# Editing an antibody against a bacterial acylphosphatase

An arginine on a helix of this bacterial acylphosphatase was the most distinctive residue of the binding site, a positive charge beside a stretch of largely hydrophobic surface. Facing it was an antibody Fv, edited one residue at a time. The structures and binding changes described here were all predicted, and none was measured.

Target sequence: MTHRQIQTHVLVTGRVQGVSYRAATRKMALQLNLRGWVRNLPDGRVEAVFAGVEPSVHAMVAWCQRGPLHAAVSDVATARQPIEAFSGFDIRPTPPAPQDPPDAATE

Starting antibody: VH: QVQLQQWGAGLLKPSETLSLTCAVYGGSFSGRIWSWIRQPPGKGLEWIGEIFFLGIADYNPSLKSRVTMSVDTSKNQFSLKVSSVTAADTAVYFCARDGKGSPEPDVWGKGTTVTVSS VL: QSVLTQPPSASGTPGQRVSISCSGSSSNIGRFSVWWYQQLPGTAPKLLIFDNNKRPSGVPDRFSGSKSGTSASLAISGLRSEDEADYYCAAVDSSAGIKVFGTGTKVTVL

Backbone model:
Amino acid sequence: MTHRQIQTHVLVTGRVQGVSYRAATRKMALQLNLRGWVRNLPDGRVEAVFAGVEPSVHAMVAWCQRGPLHAAVSDVATARQPIEAFSGFDIRPTPPAPQDPPDAATE
Amino acid sequence: QVQLQQWGAGLLKPSETLSLTCAVYGGSFSGRIWSWIRQPPGKGLEWIGEIFFLGIADYNPSLKSRVTMSVDTSKNQFSLKVSSVTAADTAVYFCARDGKGSPEPDVWGKGTTVTVSS
Amino acid sequence: QSVLTQPPSASGTPGQRVSISCSGSSSNIGRFSVWWYQQLPGTAPKLLIFDNNKRPSGVPDRFSGSKSGTSASLAISGLRSEDEADYYCAAVDSSAGIKVFGTGTKVTVL
């Protein structure tokens, strides 16, 4: 019953960068025994992937609706994904902005 | 529709530990953030701290060294402890539910009067 | 932390409009939503206004909120005897990393 594993992709919109959102997300994810990652996007959103037991992933998504005290979340979009193997919960670098030309040197 | 019922010892001596409990009825305990706020006699409101339903807490820095909050998810309850009380801790203590997507309370308990004797 | 300042009292006669100011700073009201609470004598606070100007279900439209710059205001139109209470504004304060409440305003109906 409590052993079903799921993975959920999350996009958080609002004033969510520069407010310790990523650090707080990692702290909460580790408390919930979740794996995955979190990162800032160039467009100002926060993106995350949470993998683990279903009740814990749902709790993590619920927490994202509020985030840390200084955040002002306006939307949390979620999508179920196939399960991936993660060894922990990481803060990842911001990817390049979509308007940048492709650049093989930055791979 | 969500109702908060709170209880705990109302009369303490200096240096004792204040312990209060709040039970949640008529709504979901999971996925919410729960707060304690206090109001000294004739004074305004002071935020003590908040706790996510799985036990992660954040406290007012002015009280952090003496405050512990906890949850009991099997009973839909959360609790406050304040150690080393003095007369300055005399107040009405309220439990509350934080608003969804917001750090501010949207539902309040009825309050518990706590008096610390001099 | 006294970072949100309200007048200690306000009064009016039945039917009048009463306004309560809440003065803050760029670290609180200037950046974050203002919430308002009504506390009737001997009772717990009750949510009156959220997100600056929105009313929860059951709160009459004679209660309205507004915010400009680093200040907020609660207005009570059509004042009634049951409006006699203490009123508190609230906001997050990013400089202190806490939730702060206003100093409170006692409204008296004359």
């Amino acid at each position: 019953m409590t052993h079903r594993q799921i993975q959920t992709h999350v996009l958080v919109t609002g004033r969510v960068q520069g407010v310790s959102y990523r650090a707080a997300t990692r702290k909460m994810a580790l408390q919930l025994n979740l794996r995955g990652w979190v990162r800032n996007l160039p467009d100002g959103r926060v993106e995350a992937v949470f993998a683990g037991v279903e009740p814990s992933v749902h709790a993590m998504v619920a927490w994202c609706q509020r985030g840390p005290l200084h955040a002002a979340v306006s939307d949390v979009a979620t999508a179920r994904q196939p399960i991936e193997a993660f060894s922990g919960f990481d803060i990842r670098p911001t990817p390049p902005a979509p308007q940048d030309p492709p650049d093989a040197a930055t791979e | 529709q969500v109702q908060l019922q709170q209880w705990g010892a109302g009369l303490l001596k200096p240096s004792e530990t204040l312990s209060l409990t709040c039970a949640v009825y008529g709504g979901s305990f999971s996925g919410r953030i729960w707060s304690w706020i206090r109001q000294p006699p004739g004074k305004g409101l002071e935020w003590i701290g908040e706790i996510f339903f799985l036990g992660i807490a954040d406290y007012n820095p002015s009280l952090k060294s003496r405050v512990t909050m906890s949850v009991d998810t099997s009973k839909n309850q959360f609790s406050l402890k304040v150690s080393s009380v003095t007369a300055a801790d005399t107040a009405v203590y309220f439990c509350a539910r934080d608003g969804k997507g917001s750090p501010e309370p949207d539902v309040w308990g009825k309050g518990t009067t706590v008096t610390v004797s001099s | 932390q006294s970072v949100l300042t309200q007048p200690p009292s306000a009064s009016g006669t039945p039917g009048q409009r009463v306004s309560i100011s809440c003065s803050g700073s760029s670290s609180n009201i200037g950046r974050f939503s203002v919430w308002w609470y009504q506390q009737l004598p001997g009772t717990a606070p009750k949510l009156l206004i959220f997100d600056n100007n929105k009313r929860p279900s059951g709160v009459p439209d004679r209660f309205s909120g507004s915010k400009s710059g680093t200040s907020a205001s609660l207005a009570i139109s059509g004042l009634r005897s049951e409006d006699e209470a203490d009123y508190y504004c609230a906001a997050v304060d990013s400089s202190a990393g806490i939730k702060v409440f206003g100093t409170g305003t006692k409204v008296t109906v004359l």

Numbering runs sequentially along each chain. At the start, heavy-chain Glu50 and Asp98 formed salt bridges with that arginine, Arg66. Heavy-chain Phe52 lay against the target's Met28 and Trp63, while the light chain met target Arg15, Leu69 and His70. Each mutant was compared with the reference, meaning the best design up to that point.

## Light-chain Ser94 to Leu

If tested, Ser94 to Leu should come out behind the reference. The serine, in CDR-L3, had rested against target His70. The leucine mutant could not be placed reliably, leaving the cause unclear, and serine stayed.

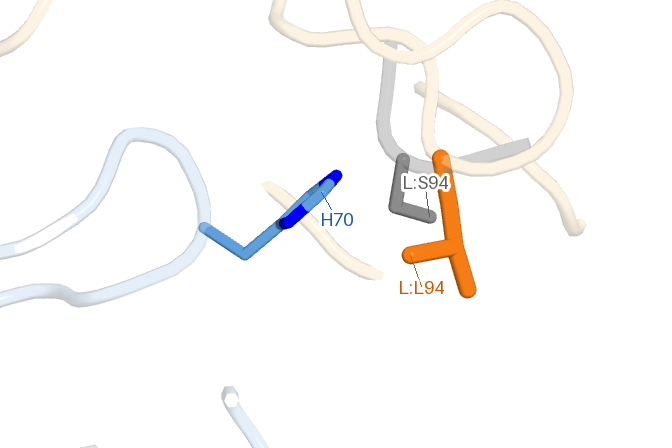
Light-chain Ser94 to Leu beside target His70, with the old side chain gray, the new one orange and the target blue. In every panel, a dashed line is a polar contact in that particular model; only those that persist from model to model count as bonds in the text.

## Heavy-chain Gly31 to Asn

The binder with Gly31 to Asn was predicted to outbind the reference. Glycine in CDR-H1 had only grazed target Ala62, whereas asparagine packed against it. Adding a side chain probably filled spare room beside the helix. The edit was carried forward.

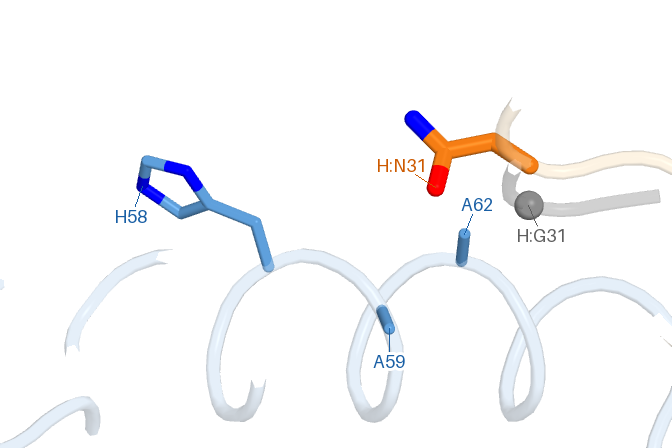
Heavy-chain Gly31 to Asn with target His58, Ala59 and Ala62.

## Light-chain Ser94 to Ile

All told, the Ser94 to Ile mutant was computed to bind more weakly. Serine's contact with target His70 gave way to an uncertain structure, as with leucine. A bulky hydrophobic side chain may have suited this spot poorly, and the edit was dropped.

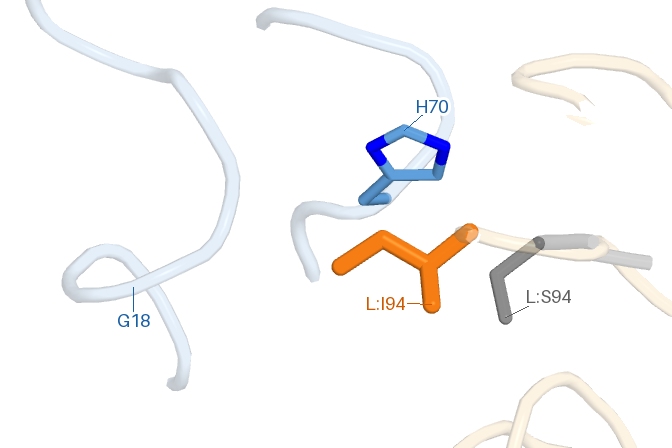
Light-chain Ser94 to Ile with target Gly18 and His70.

## Heavy-chain Glu50 to Gly

Glu50 to Gly seemed to leave predicted affinity far lower. Glutamate in CDR-H2 had paired with target Arg66, and the mutant yielded no trustworthy binding geometry. Losing the salt bridge was the likeliest cause, though glycine may also have loosened the backbone. Glutamate stayed.

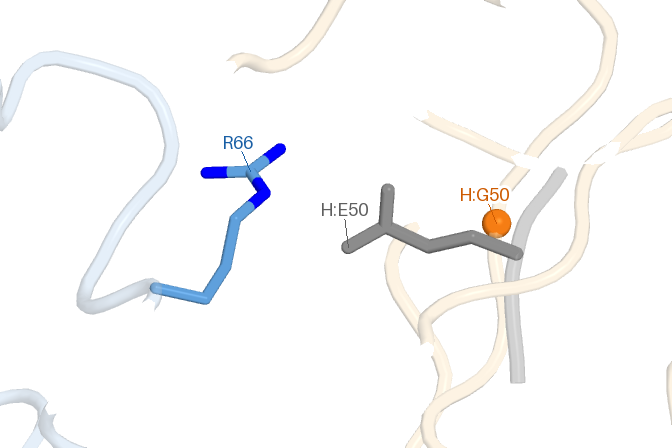
Heavy-chain Glu50 to Gly with target Arg66.

## Light-chain Ile98 to Ala

In a test, Ile98 to Ala would be expected to finish ahead of the reference. Both versions of this CDR-L3 residue only brushed target Leu69, and light-chain Ser94 lost its packing against target His70. The contacts did not explain the gain, but alanine joined the reference.

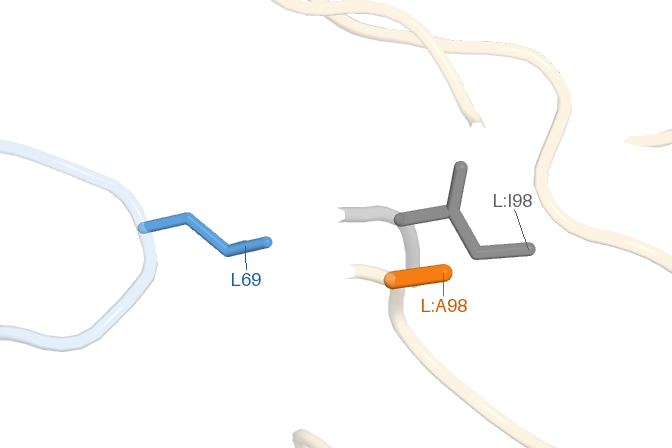
Light-chain Ile98 to Ala with target Leu69.

## Heavy-chain Leu54 to Val

The binder with Leu54 to Val was predicted to outbind the reference by a wide margin. Both side chains sat against target Leu32 from CDR-H2, so no new contact accounted for this. The shorter valine may have fitted the helix more comfortably while preserving hydrophobic contact. It was kept.

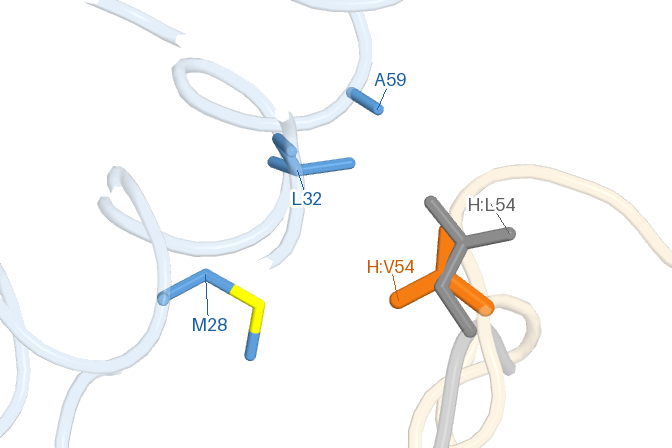
Heavy-chain Leu54 to Val with target Met28, Leu32 and Ala59.

## Heavy-chain Ser102 to Trp

Overall, the Ser102 to Trp mutant was modelled as binding more weakly. Serine in CDR-H3 had skimmed target Arg66, while tryptophan lay against target Ala72. The large ring perhaps cost more to accommodate than that contact repaid. Serine remained.

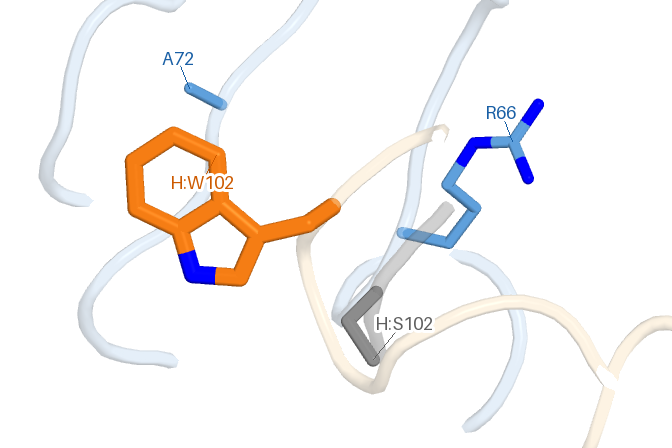
Heavy-chain Ser102 to Trp with target Arg66 and Ala72.

## Heavy-chain Ile33 to Phe

Ile33 to Phe appeared to leave computed affinity higher. Isoleucine in CDR-H1 had packed against target Arg66 alone, and phenylalanine reached Trp63 too. An aromatic ring can lie favorably against both arginine and tryptophan, which plausibly helped. Heavy-chain Val54 also gained a backbone hydrogen bond to target Gln31. The edit was carried forward.

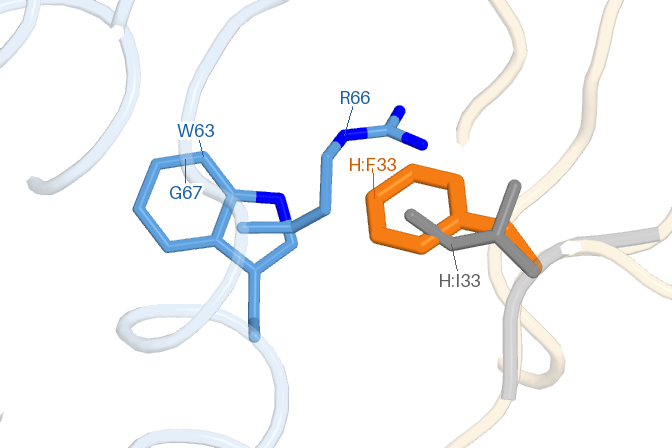
Heavy-chain Ile33 to Phe with target Trp63, Arg66 and Gly67.

## Light-chain Asp93 to Ser

If tested, Asp93 to Ser should come out about level with the reference. Either residue at this CDR-L3 position made only glancing contact with target His70, suggesting the charge mattered little. Heavy-chain Trp47 picked up packing against target Leu69, but the edit was not kept.

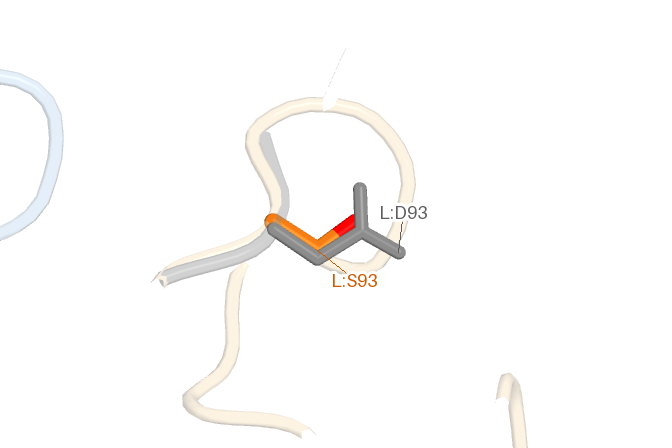
Light-chain Asp93 to Ser, with no target residue close enough to be drawn.

## Heavy-chain Ile56 to Val

The binder with Ile56 to Val was predicted to roughly match the reference. Valine preserved this CDR-H2 residue's contacts with target Lys27, Met28 and Gln31, so isoleucine's extra carbon seemed dispensable. The reference stood.

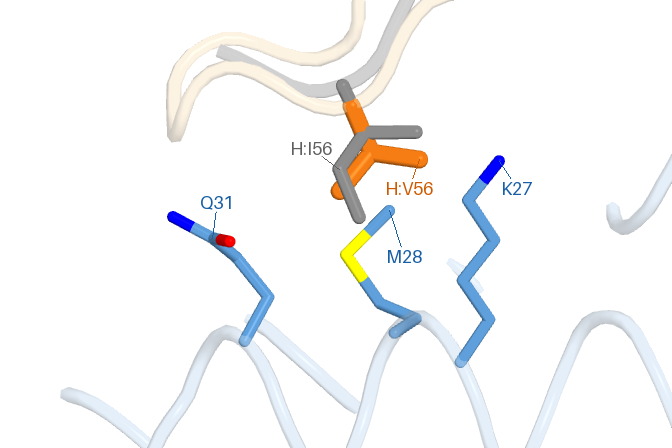
Heavy-chain Ile56 to Val with target Lys27, Met28 and Gln31.

## Light-chain Arg31 to Trp

All told, the Arg31 to Trp mutant was expected to bind much as before. Arginine in CDR-L1 had packed against target Arg15 and made a backbone hydrogen bond to it, despite their shared positive charge. Tryptophan kept both contacts without the charge, so any repulsion had probably been mild. Arginine stayed.

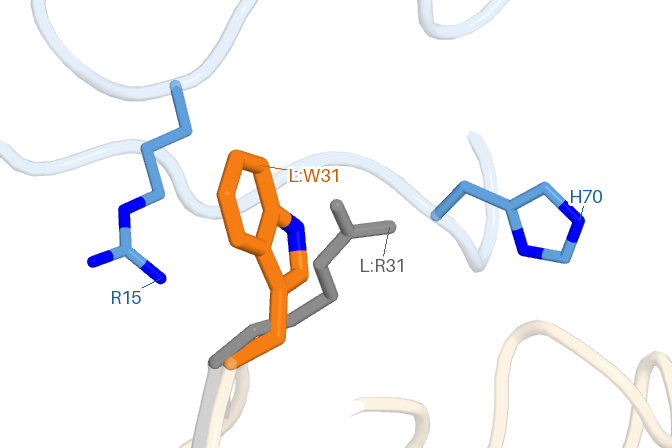
Light-chain Arg31 to Trp with target Arg15 and His70.

## Heavy-chain Asn31 to His

Asn31 to His seemed to leave predicted affinity about where it was. Histidine extended the contact from target Ala62 to His58 and Ala59, but heavy-chain Val54 lost its backbone hydrogen bond to target Gln31. The changes may have cancelled, and asparagine was retained.

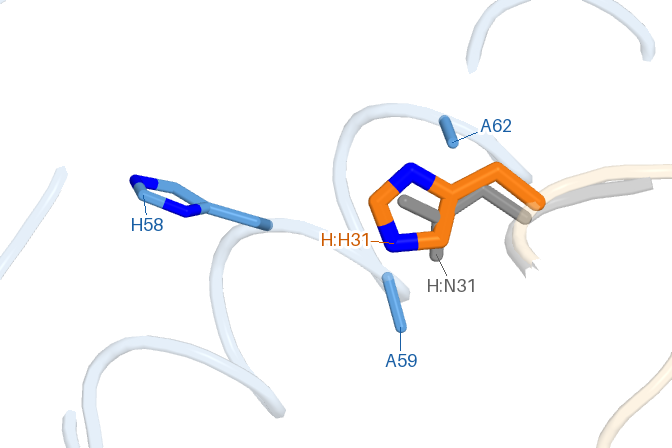
Heavy-chain Asn31 to His with target His58, Ala59 and Ala62.

## Heavy-chain Ile56 to Gln

Put to a test, Ile56 to Gln should finish roughly even with the reference. Glutamine kept the packing against target Lys27 and Met28 but gave up Gln31. The position apparently tolerated a polar side chain, though isoleucine stayed.

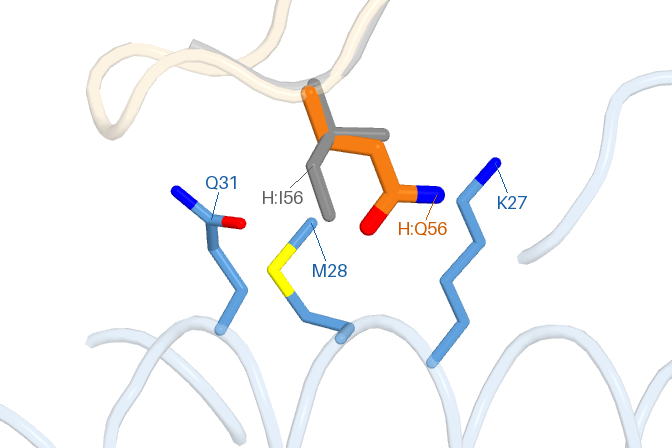
Heavy-chain Ile56 to Gln with target Lys27, Met28 and Gln31.

## Heavy-chain Phe33 to Tyr

The binder with Phe33 to Tyr was computed to perform about as well as the reference. The ring still met target Trp63 and Arg66, now with a hydrogen bond to Trp63, and heavy-chain Asn31 gained contact with target Ala59. The new bond may only have repaid the cost of stripping water from the hydroxyl. Phenylalanine remained.

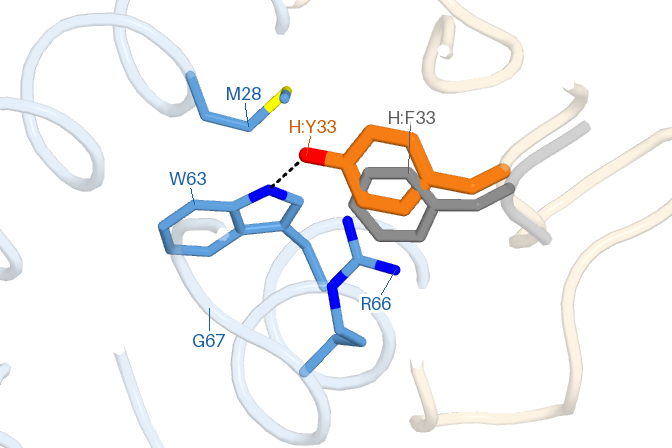
Heavy-chain Phe33 to Tyr with target Met28, Trp63, Arg66 and Gly67.

## Heavy-chain Ile56 to Ser

On balance, the Ile56 to Ser mutant was predicted to bind about as strongly as the reference. Isoleucine's packing against target Lys27, Met28 and Gln31 dwindled to faint contact with the last two, suggesting it had contributed little. The edit was set aside.

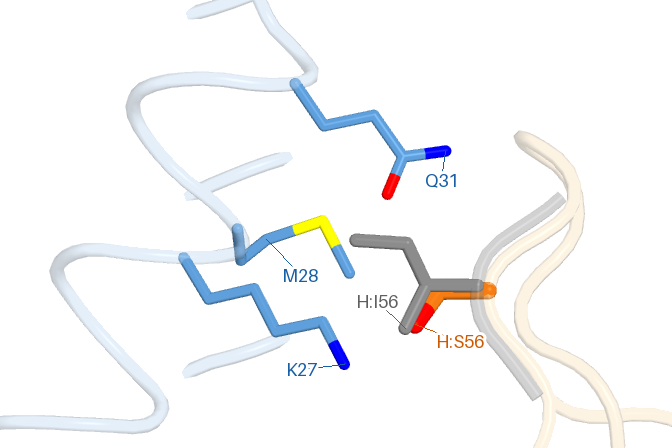
Heavy-chain Ile56 to Ser with target Lys27, Met28 and Gln31.

## Light-chain Arg31 to Ser

Arg31 to Ser appeared to leave modelled affinity essentially unchanged. Serine shed both the packing against target Arg15 and the like charge beside it. The backbone hydrogen bond survived, evidently needing no long side chain. The reference stood.

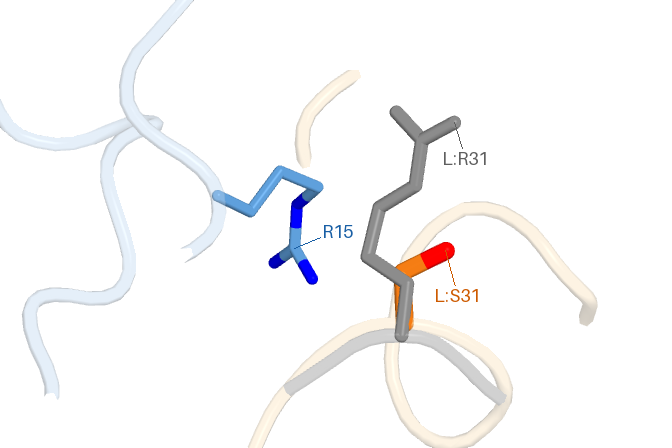
Light-chain Arg31 to Ser with target Arg15.

## Light-chain Arg31 to Tyr

If tested, Arg31 to Tyr should land about level with the reference. Like tryptophan, tyrosine removed the positive charge while keeping the packing and backbone hydrogen bond with target Arg15. Side-chain identity again seemed unimportant, and arginine stayed.

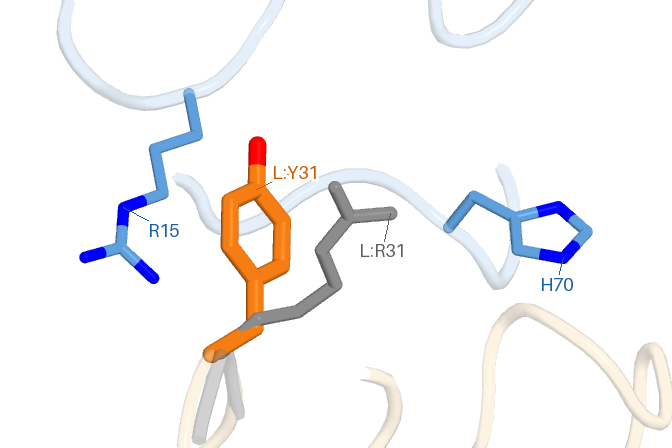
Light-chain Arg31 to Tyr with target Arg15 and His70.

## Light-chain Ser94 to Glu

The binder with Ser94 to Glu was predicted to more or less match the reference. Serine by now made a backbone hydrogen bond to target His70, which glutamate exchanged for packing, while heavy-chain Asn31 gained contact with target Ala59. Polarity may explain why glutamate was tolerated where leucine and isoleucine were not, although those were tried in earlier backgrounds. Serine was retained.

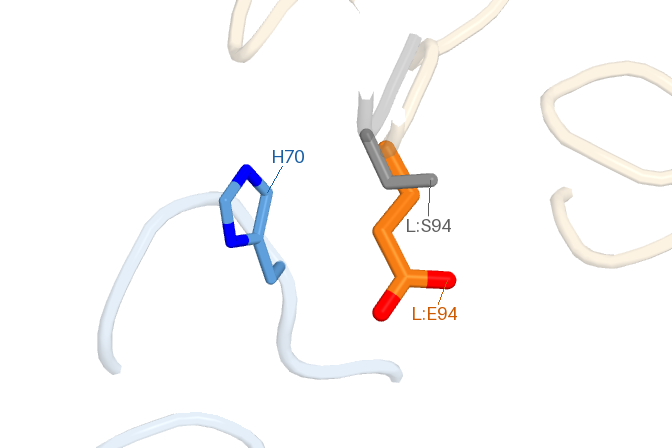
Light-chain Ser94 to Glu with target His70.

## The final design

The best design combined heavy-chain Gly31 to Asn, Ile33 to Phe and Leu54 to Val with light-chain Ile98 to Ala. It was predicted to bind far better than the start, and its interface was modelled with confidence.

Final antibody: VH: QVQLQQWGAGLLKPSETLSLTCAVYGGSFSNRFWSWIRQPPGKGLEWIGEIFFVGIADYNPSLKSRVTMSVDTSKNQFSLKVSSVTAADTAVYFCARDGKGSPEPDVWGKGTTVTVSS VL: QSVLTQPPSASGTPGQRVSISCSGSSSNIGRFSVWWYQQLPGTAPKLLIFDNNKRPSGVPDRFSGSKSGTSASLAISGLRSEDEADYYCAAVDSSAGAKVFGTGTKVTVL

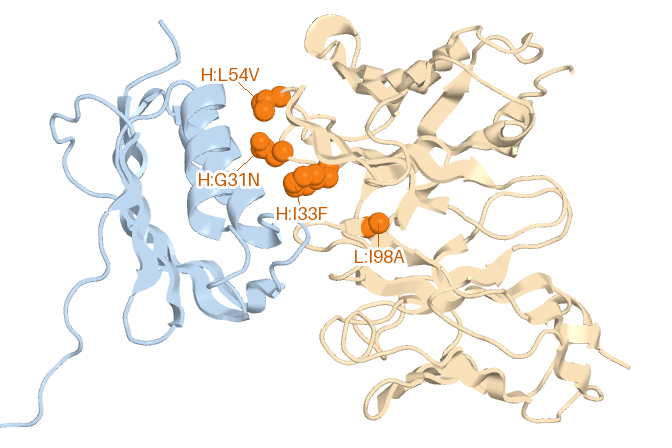
The whole final complex, with the target pale blue, the antibody pale orange and side chains that differ from the start as orange spheres.

## What this target wants

The predictions favored acidic and aromatic partners for target Arg66: heavy-chain Glu50 and Asp98 for salt bridges, and Phe or Tyr at heavy-chain 33 to reach target Trp63 as well. Along the helices, they preferred compact Val at heavy-chain 54 against target Leu32, and Asn or His at heavy-chain 31 against target Ala62. Ala was favored over Ile at light-chain 98, for unclear reasons.

Heavy-chain Phe52 and Phe53 covered more of the helices, and light-chain Phe32, Val92 and Lys99 met the target's Leu69 and His70 loop. Like heavy-chain Asp98, these were never varied, so their roles rest on modelled contacts alone. Heavy-chain 56 and light-chain 31 accepted every substitution tried.

The predictions argued most strongly against removing heavy-chain Glu50's side chain, and also against Leu or Ile at light-chain 94 and Trp at heavy-chain 102.